The target was an MPN domain-containing protein from Bacillota.

Target sequence: MIIKLKDELYQKLLNHTQAEFPNEACGLVAGVITDDEIEVKEVYTMTNLDASAEHFTMDPKEQFAVVKEVRNKGYDLIGNYHSHPFTPSRPSEEDKRLAYDEDAIYFILSLKDEDPVLKAFSIKEQKDVTQVEIELI

Starting nanobody (both chains numbered sequentially): QVQLQESGGGLVQPGGSLRLSCAASGSISSFYGVGWYRQVPGKERELVATIATFSPPNFADSARGRFTISRGNAKNTVYLQMNNLKPEDTAVYYCWSADVLGDDDETWGQGTQVTVSS

In silico complex, binder last:
Amino acid sequence: MIIKLKDELYQKLLNHTQAEFPNEACGLVAGVITDDEIEVKEVYTMTNLDASAEHFTMDPKEQFAVVKEVRNKGYDLIGNYHSHPFTPSRPSEEDKRLAYDEDAIYFILSLKDEDPVLKAFSIKEQKDVTQVEIELI
Amino acid sequence: QVQLQESGGGLVQPGGSLRLSCAASGSISSFYGVGWYRQVPGKERELVATIATFSPPNFADSARGRFTISRGNAKNTVYLQMNNLKPEDTAVYYCWSADVLGDDDETWGQGTQVTVSS
């Protein structure tokens, strides 16, 4: 399984996370899922209701509107993203505990170091983390 | 059109627990989101906890660590487990759902009163 992410969508995600620094940014990721490949078609930036550097809460009305748009476009929901302003691109214990959907891909962008680091994860049983490869295209 | 009915409210002492249930008149497996809001008289409804597709559960800061939200096995029930209840949790609790298929995107229950008092 490989995730293909166009540079313009990566930049949309990065710009959002940088604009929200030092708070966590969050959003939703949609596209097309096949047996071997996930192609990201859209990144939906969301409001973090918590205004916090350590956790996030999405606005349910924003989430609902995005899901409706994704279905109207004929895309699949792939998962979500959030930023780690001060920690690495790795799921925290809280991130794992809150990973209720085993089919979702969890994208984490770290702003801890000089260069941003984006990684993607599959999380099973709220504890078993597998990194999913991202190919920037 | 799905209808939502809350139950499980009541009077409880501070530090106590309650489990709220929300029964839907039909399957909610196609719904994007389900959850709970609450309202104190004279204030707007506020989020307590929601579950949405491909998203972590959302919790208000006041609920984080004390409340748990889940779906029932039959896919037409949503539960809110409330632990370590405080007087400020006193409110009418409303079940909420969001469906992307209907004319009305949001559905609300009629509410169940929760009172936390010694």

All structures and binding outcomes described here were computational predictions, and none was measured.

The first design combined Phe54Tyr and Asn58Arg in the binder's CDR2, and predicted binding was about unchanged relative to the start. Tyrosine stayed against the target's Leu77 and Ala104 and reached its Leu28. Arginine gave up hydrogen bonds to the target's Met58 backbone and Gln63 but touched its Leu49. The pose shifted, so gains and losses may have cancelled. The starting nanobody remained the working design.

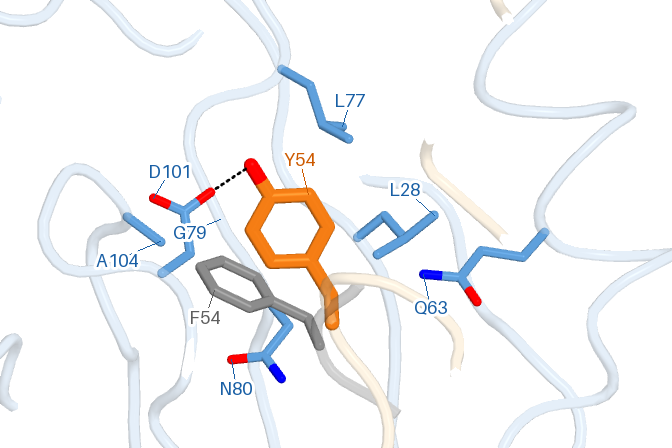
Phe54Tyr near target Leu28, Leu77 and Ala104, with the old binder laid onto the new pose, the old side chain gray, the new one orange and target residues blue. The close-ups each come from a single predicted structure, whose polar contacts are dashed; a bond that most other predictions lack is treated as absent in the text.

Val100Ile with Asp105Gly, in CDR3, appeared to have little effect on predicted binding. Valine had rested against the target's helical Phe64, Val67, Lys68 and Arg71, and aspartate against Phe64. The variant could not be placed reliably, leaving its contacts uncertain, and it was set aside.

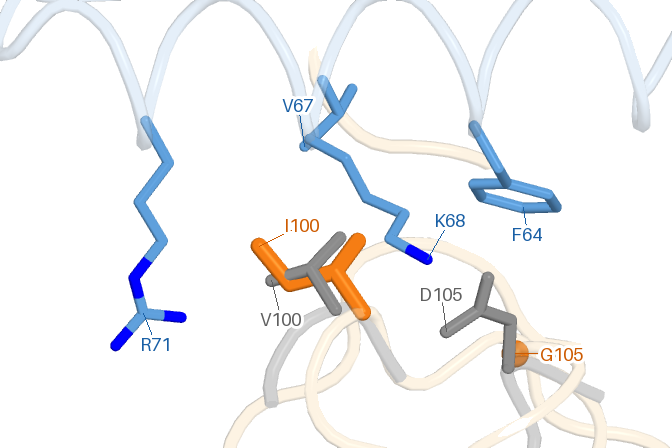
Val100Ile and Asp105Gly with target Phe64, Val67, Lys68 and Arg71.

The Phe54Leu and Pro57Leu variant was expected to be far better able to bind the target. Leu54 kept phenylalanine's backbone hydrogen bonds to the target's Asn80 and Asp101, with less side-chain contact. Leu57 lay against the target's Leu98 and Tyr100, as proline had, and added a backbone-to-backbone hydrogen bond with Leu98. Proline lacks an amide hydrogen, so supplying one plausibly helped, although neither edit was tested alone. This became the working design.

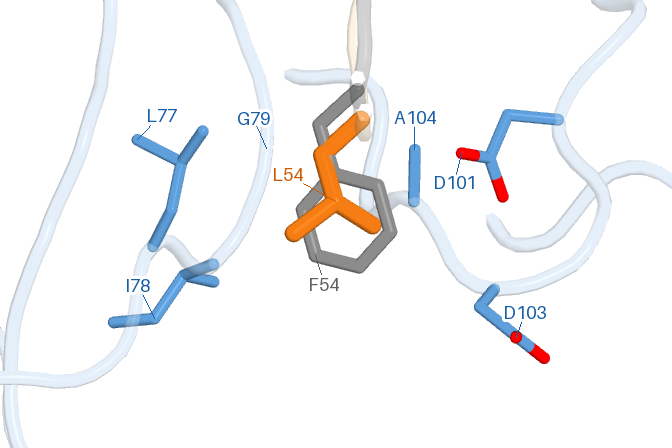
Phe54Leu beside target Leu77, Asp103 and Ala104.

With Leu54Asn and Leu57Val, predicted binding weakened relative to the working design. Asparagine hydrogen-bonded to the backbone of the target's Leu77 and Ile78 but lost contact with its Asp103 and Ala104. Valine retained leucine's partners. The new bonds may not have repaid the cost of stripping water from an amide, or valine may have fitted less snugly. Both leucines stayed.

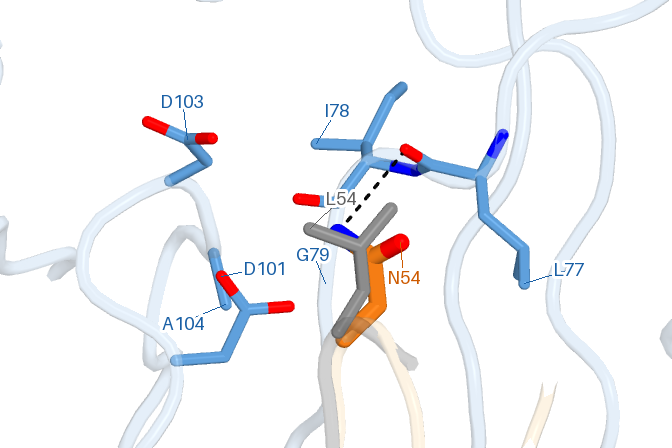
Leu54Asn beside target Leu77, Ile78 and Ala104.

Tyr32Pro with Leu57Val appeared to impair predicted binding severely, and the pair was dropped. The CDR1 tyrosine had covered the target's Gln63, Phe64 and Val67 and hydrogen-bonded to Gln63, whereas proline reached only Phe64. Valine this time lost the target's Tyr100 contact's neighbor, Leu98, as a packing partner. Thinner coverage at both sites, or proline's constraint on the loop, could account for the loss.

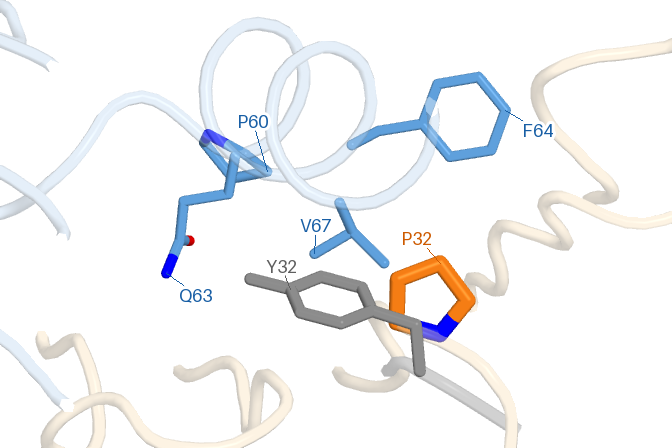
Tyr32Pro facing target Gln63, Phe64 and Val67.

The Phe59Tyr and Asp99Asn variant was predicted to bind about as well as the working design and was not adopted. Tyrosine preserved the backbone hydrogen bond to the target's Thr57 and the contact with its Leu98, while binder residue 99 only grazed the target's Phe64 in either form. Neither the added hydroxyl nor the lost charge altered these pairings.

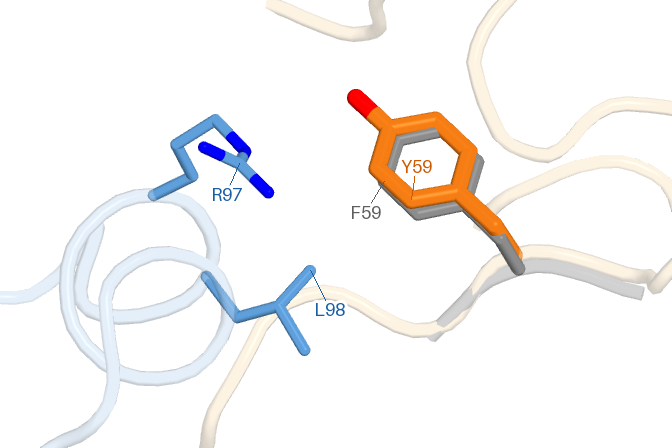
Phe59Tyr near target Arg97 and Leu98.

For Pro56Thr with Leu57Gly, computed binding weakened sharply. Threonine lost proline's contacts with the target's Phe56 and Asn80 and met its Tyr106 instead. Glycine kept the backbone bond to the target's Leu98 but had no side chain to lay against Leu98 or Tyr100. That bond alone was apparently insufficient in a more flexible, less hydrophobic loop. Neither edit was kept.

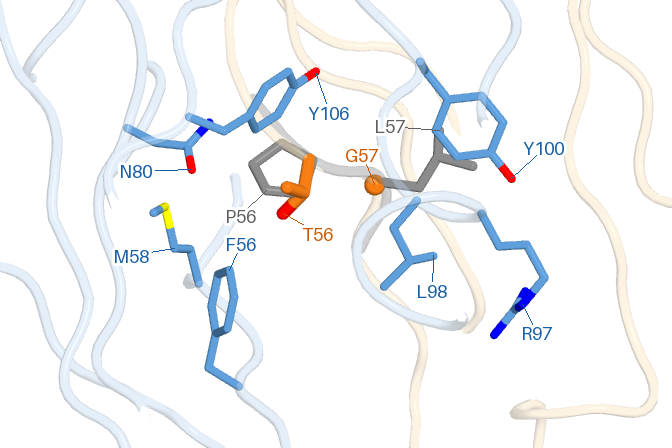
Pro56Thr and Leu57Gly among target Phe56, Leu98, Tyr100 and Tyr106.

Ser55Pro with Phe59Ile appeared to impair modelled binding greatly, and this design was discarded without yielding a dependable pose. Serine had hydrogen-bonded to the target's Gln63, which proline's side chain cannot do, and phenylalanine had touched its Leu98. A second consecutive proline might also have distorted CDR2.

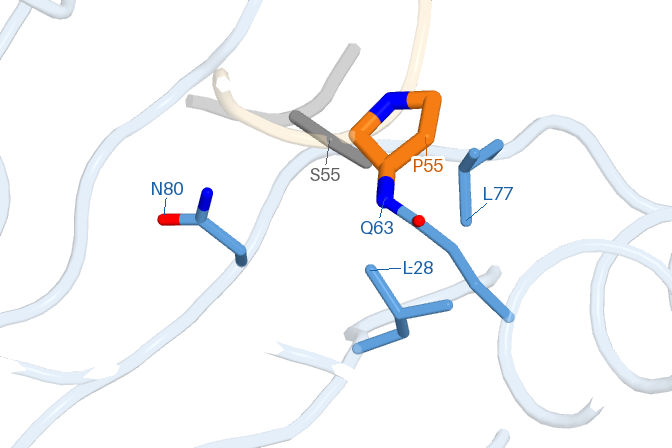
Ser55Pro near target Leu28, Gln63 and Asn80.

The Ser55His and Leu57Pro variant was expected to be far less able to bind, and was also rejected. Its placement was uncertain, but restoring proline removed the amide hydrogen available to the target's Leu98, and histidine may have been too bulky for serine's place beside the target's Gln63.

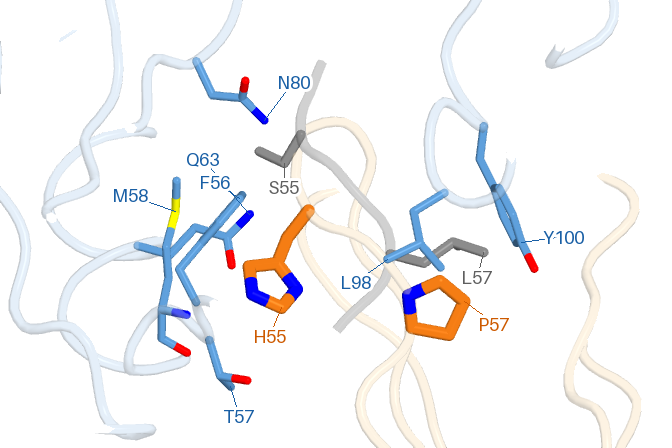
Ser55His and Leu57Pro with target Gln63, Leu98 and Tyr100.

With Leu57Gly and Asn58Arg, predicted binding fell far below that of the working design, which stood. No trustworthy pose emerged. The edits removed leucine's cover over the target's Leu98 and Tyr100 and asparagine's links to its Met58 and Gln63. Since Arg58 had been tolerated in the first design, suspicion fell more on glycine.

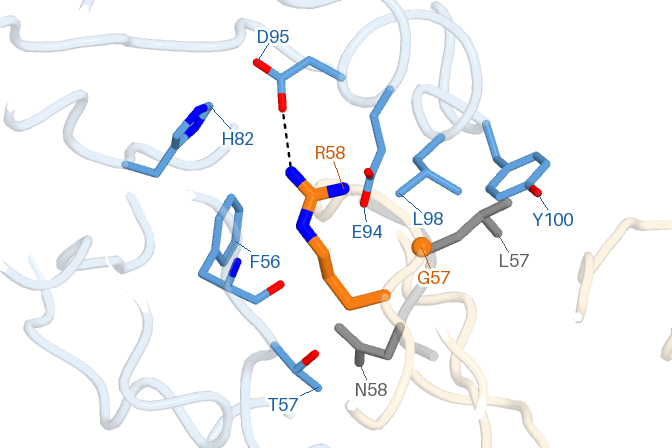
Leu57Gly and Asn58Arg near target Thr57, Leu98 and Tyr100.

Ile51Val with Leu54Thr, both in CDR2, appeared to reduce predicted binding and was not carried forward. Valine still touched the target's Tyr100. Threonine held both backbone bonds and the contact with the target's Leu77, but exchanged its Asp103 and Ala104 for Gly79. A polar group near Leu77 may have been unfavorable, though the shorter residue 51 could have contributed.

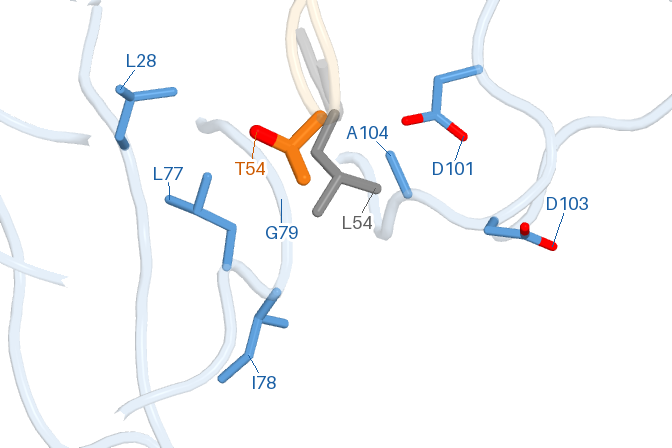
Leu54Thr beside target Leu77, Gly79 and Ala104.

The Ala52Asn and Leu57Tyr variant was predicted to be much less able to bind, and was abandoned. Alanine had only brushed the target's Gln63 and Asp101, while leucine had fitted against its Leu98 and Tyr100. Both replacements were larger, so crowding was conceivable, but the pose was too uncertain to show it.

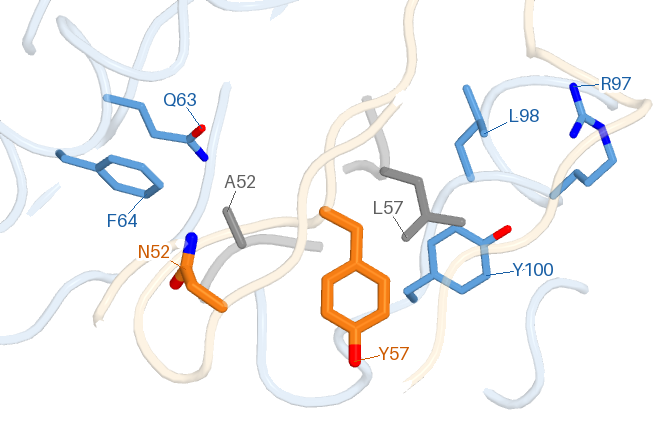
Leu57Tyr and Ala52Asn with target Gln63, Leu98 and Tyr100.

For Asn58Thr with the CDR3 edit Leu101Asp, predicted binding was essentially unchanged. Threonine lost the hydrogen bonds to the target's Met58 backbone and Gln63 and made only glancing contact. Aspartate replaced leucine's packing against the target's Arg71 with a salt bridge. One change may have offset the other, and the working design stayed as it was.

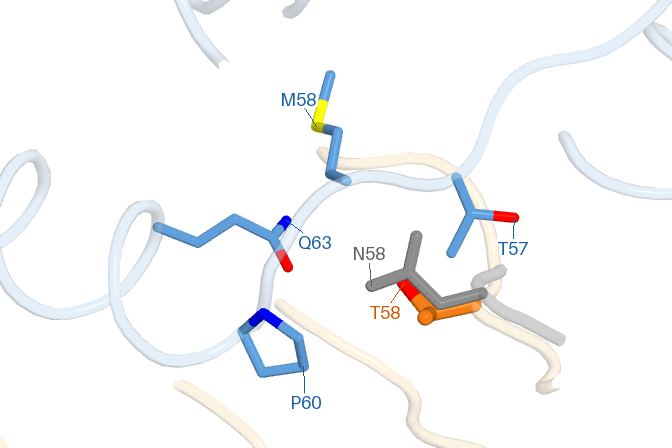
Asn58Thr near target Thr57, Met58, Pro60 and Gln63.

Asn58Ser with Leu101Asp appeared to improve predicted binding. Aspartate again paired with the target's Arg71, and serine retained the hydrogen bond to the target's Met58 backbone, though not the one to Gln63. This design differed from the preceding one only by a methyl group, suggesting that the unbranched serine could aim its hydroxyl where threonine could not. Both edits entered the working design.

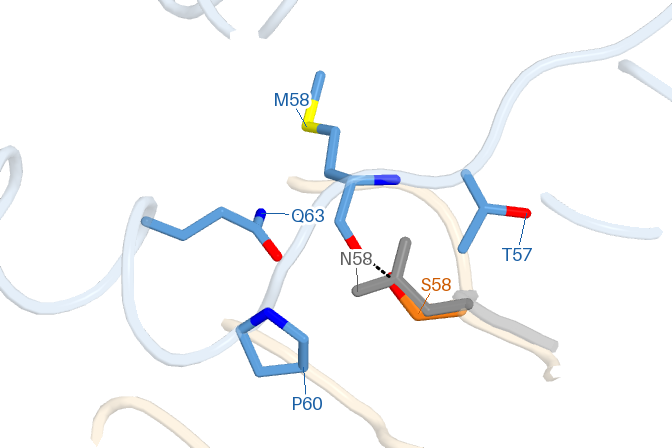
Asn58Ser near target Thr57, Met58, Pro60 and Gln63.

The Tyr32Phe and Ala52Asn variant was expected to be about as able to bind as this new working design, and did not replace it. Phenylalanine covered the target's Gln63, Phe64 and Val67 as tyrosine had, so the hydroxyl seemed dispensable. Asparagine gained a hydrogen bond to Gln63 without net benefit. Its acceptance here pointed to Leu57Tyr as the likelier cause of the earlier loss.

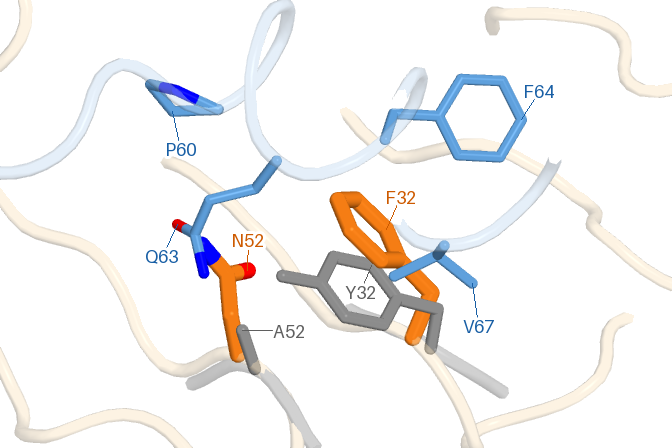
Tyr32Phe and Ala52Asn facing target Gln63, Phe64 and Val67.

With Tyr32Phe and Ser55Glu, computed binding weakened, and the edits were declined. Glutamate still hydrogen-bonded to the target's Gln63 but brought a charged side chain against its hydrophobic Leu28. Phe32 now touched only the target's Val67, and the salt bridge between binder Asp105 and target Lys68 disappeared. As Phe32 had just been tolerated, glutamate was the more probable cause.

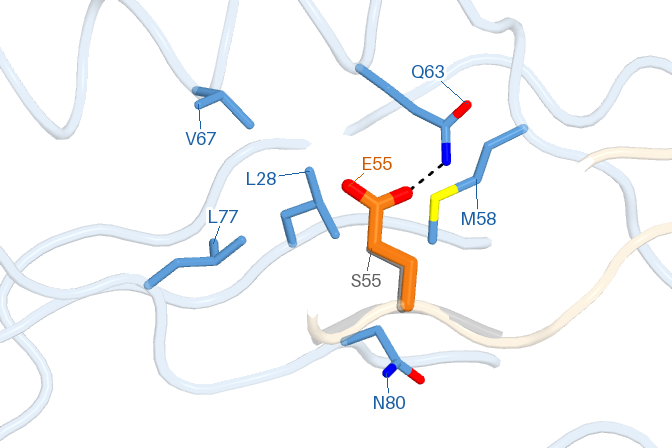
Ser55Glu near target Leu28, Gln63 and Leu77.

Tyr32Glu with Leu54Gly appeared to have little effect on predicted binding and was not retained. Glutamate left the target's Gln63 and Phe64 but formed a salt bridge with its Arg71. Glycine lost all side-chain packing yet kept the backbone bonds to the target's Asn80 and Asp101, and binder residues 52 and 53 gained backbone bonds to the target's Tyr100. These gains may have compensated, so a large side chain was not indispensable at position 54.

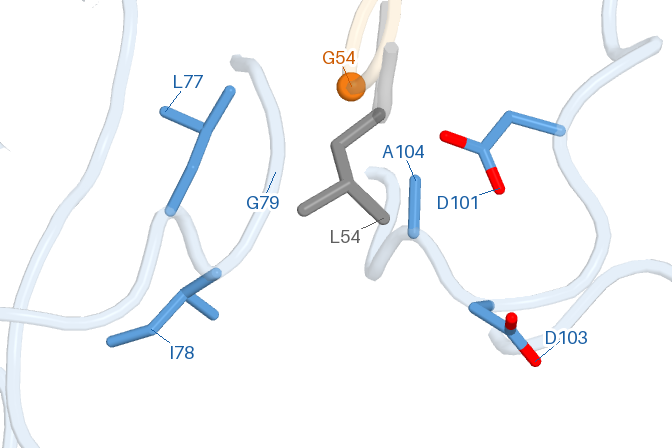
Leu54Gly beside target Leu77, Asp103 and Ala104.

The best design overall carried Phe54Leu, Pro57Leu, Asn58Ser and Leu101Asp, and was predicted to bind far better than the start, with a confidently modelled interface.

Final sequence: QVQLQESGGGLVQPGGSLRLSCAASGSISSFYGVGWYRQVPGKERELVATIATLSPLSFADSARGRFTISRGNAKNTVYLQMNNLKPEDTAVYYCWSADVDGDDDETWGQGTQVTVSS

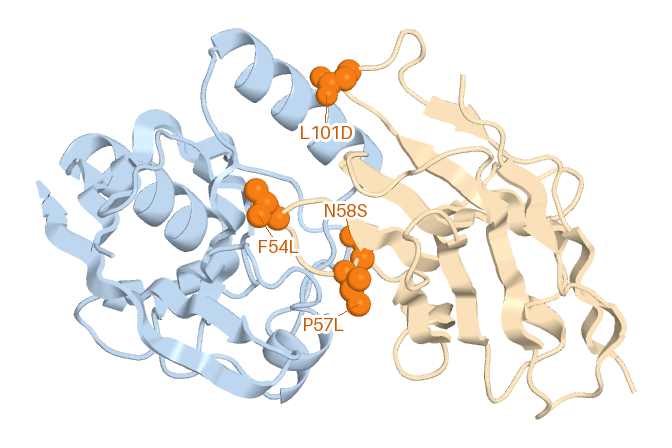
The final complex, with the target pale blue, the binder pale orange and side chains that differ from the start as orange spheres.

The predictions favored an interface carried by CDR2, whose backbone at positions 54, 57 and 59 bonded to the target's Asn80, Asp101, Leu98 and Thr57. Leucine suited binder position 57, offering both an amide hydrogen and hydrophobic cover for the target's Leu98 and Tyr100. Leucine also suited position 54, although glycine was tolerated in one pairing. The preferred loop had a small serine at 55 for the target's Gln63, proline at 56 against its Phe56, and serine at 58 for its Met58 backbone.

On the target's helix, the predictions favored an aromatic ring at binder position 32 over Phe64 and Val67, or alternatively a glutamate reaching Arg71, with binder Val100 packed alongside. Acidic binder residues 101, 105 and 106 matched the target's Arg71, Lys68 and Lys61.

The binder substitutions to avoid were proline at 32, asparagine or threonine at 54, proline, histidine or glutamate at 55, threonine at 56, and valine, glycine, proline or tyrosine at 57. Each came paired with another edit, so these cautions remained inferences from the predictions.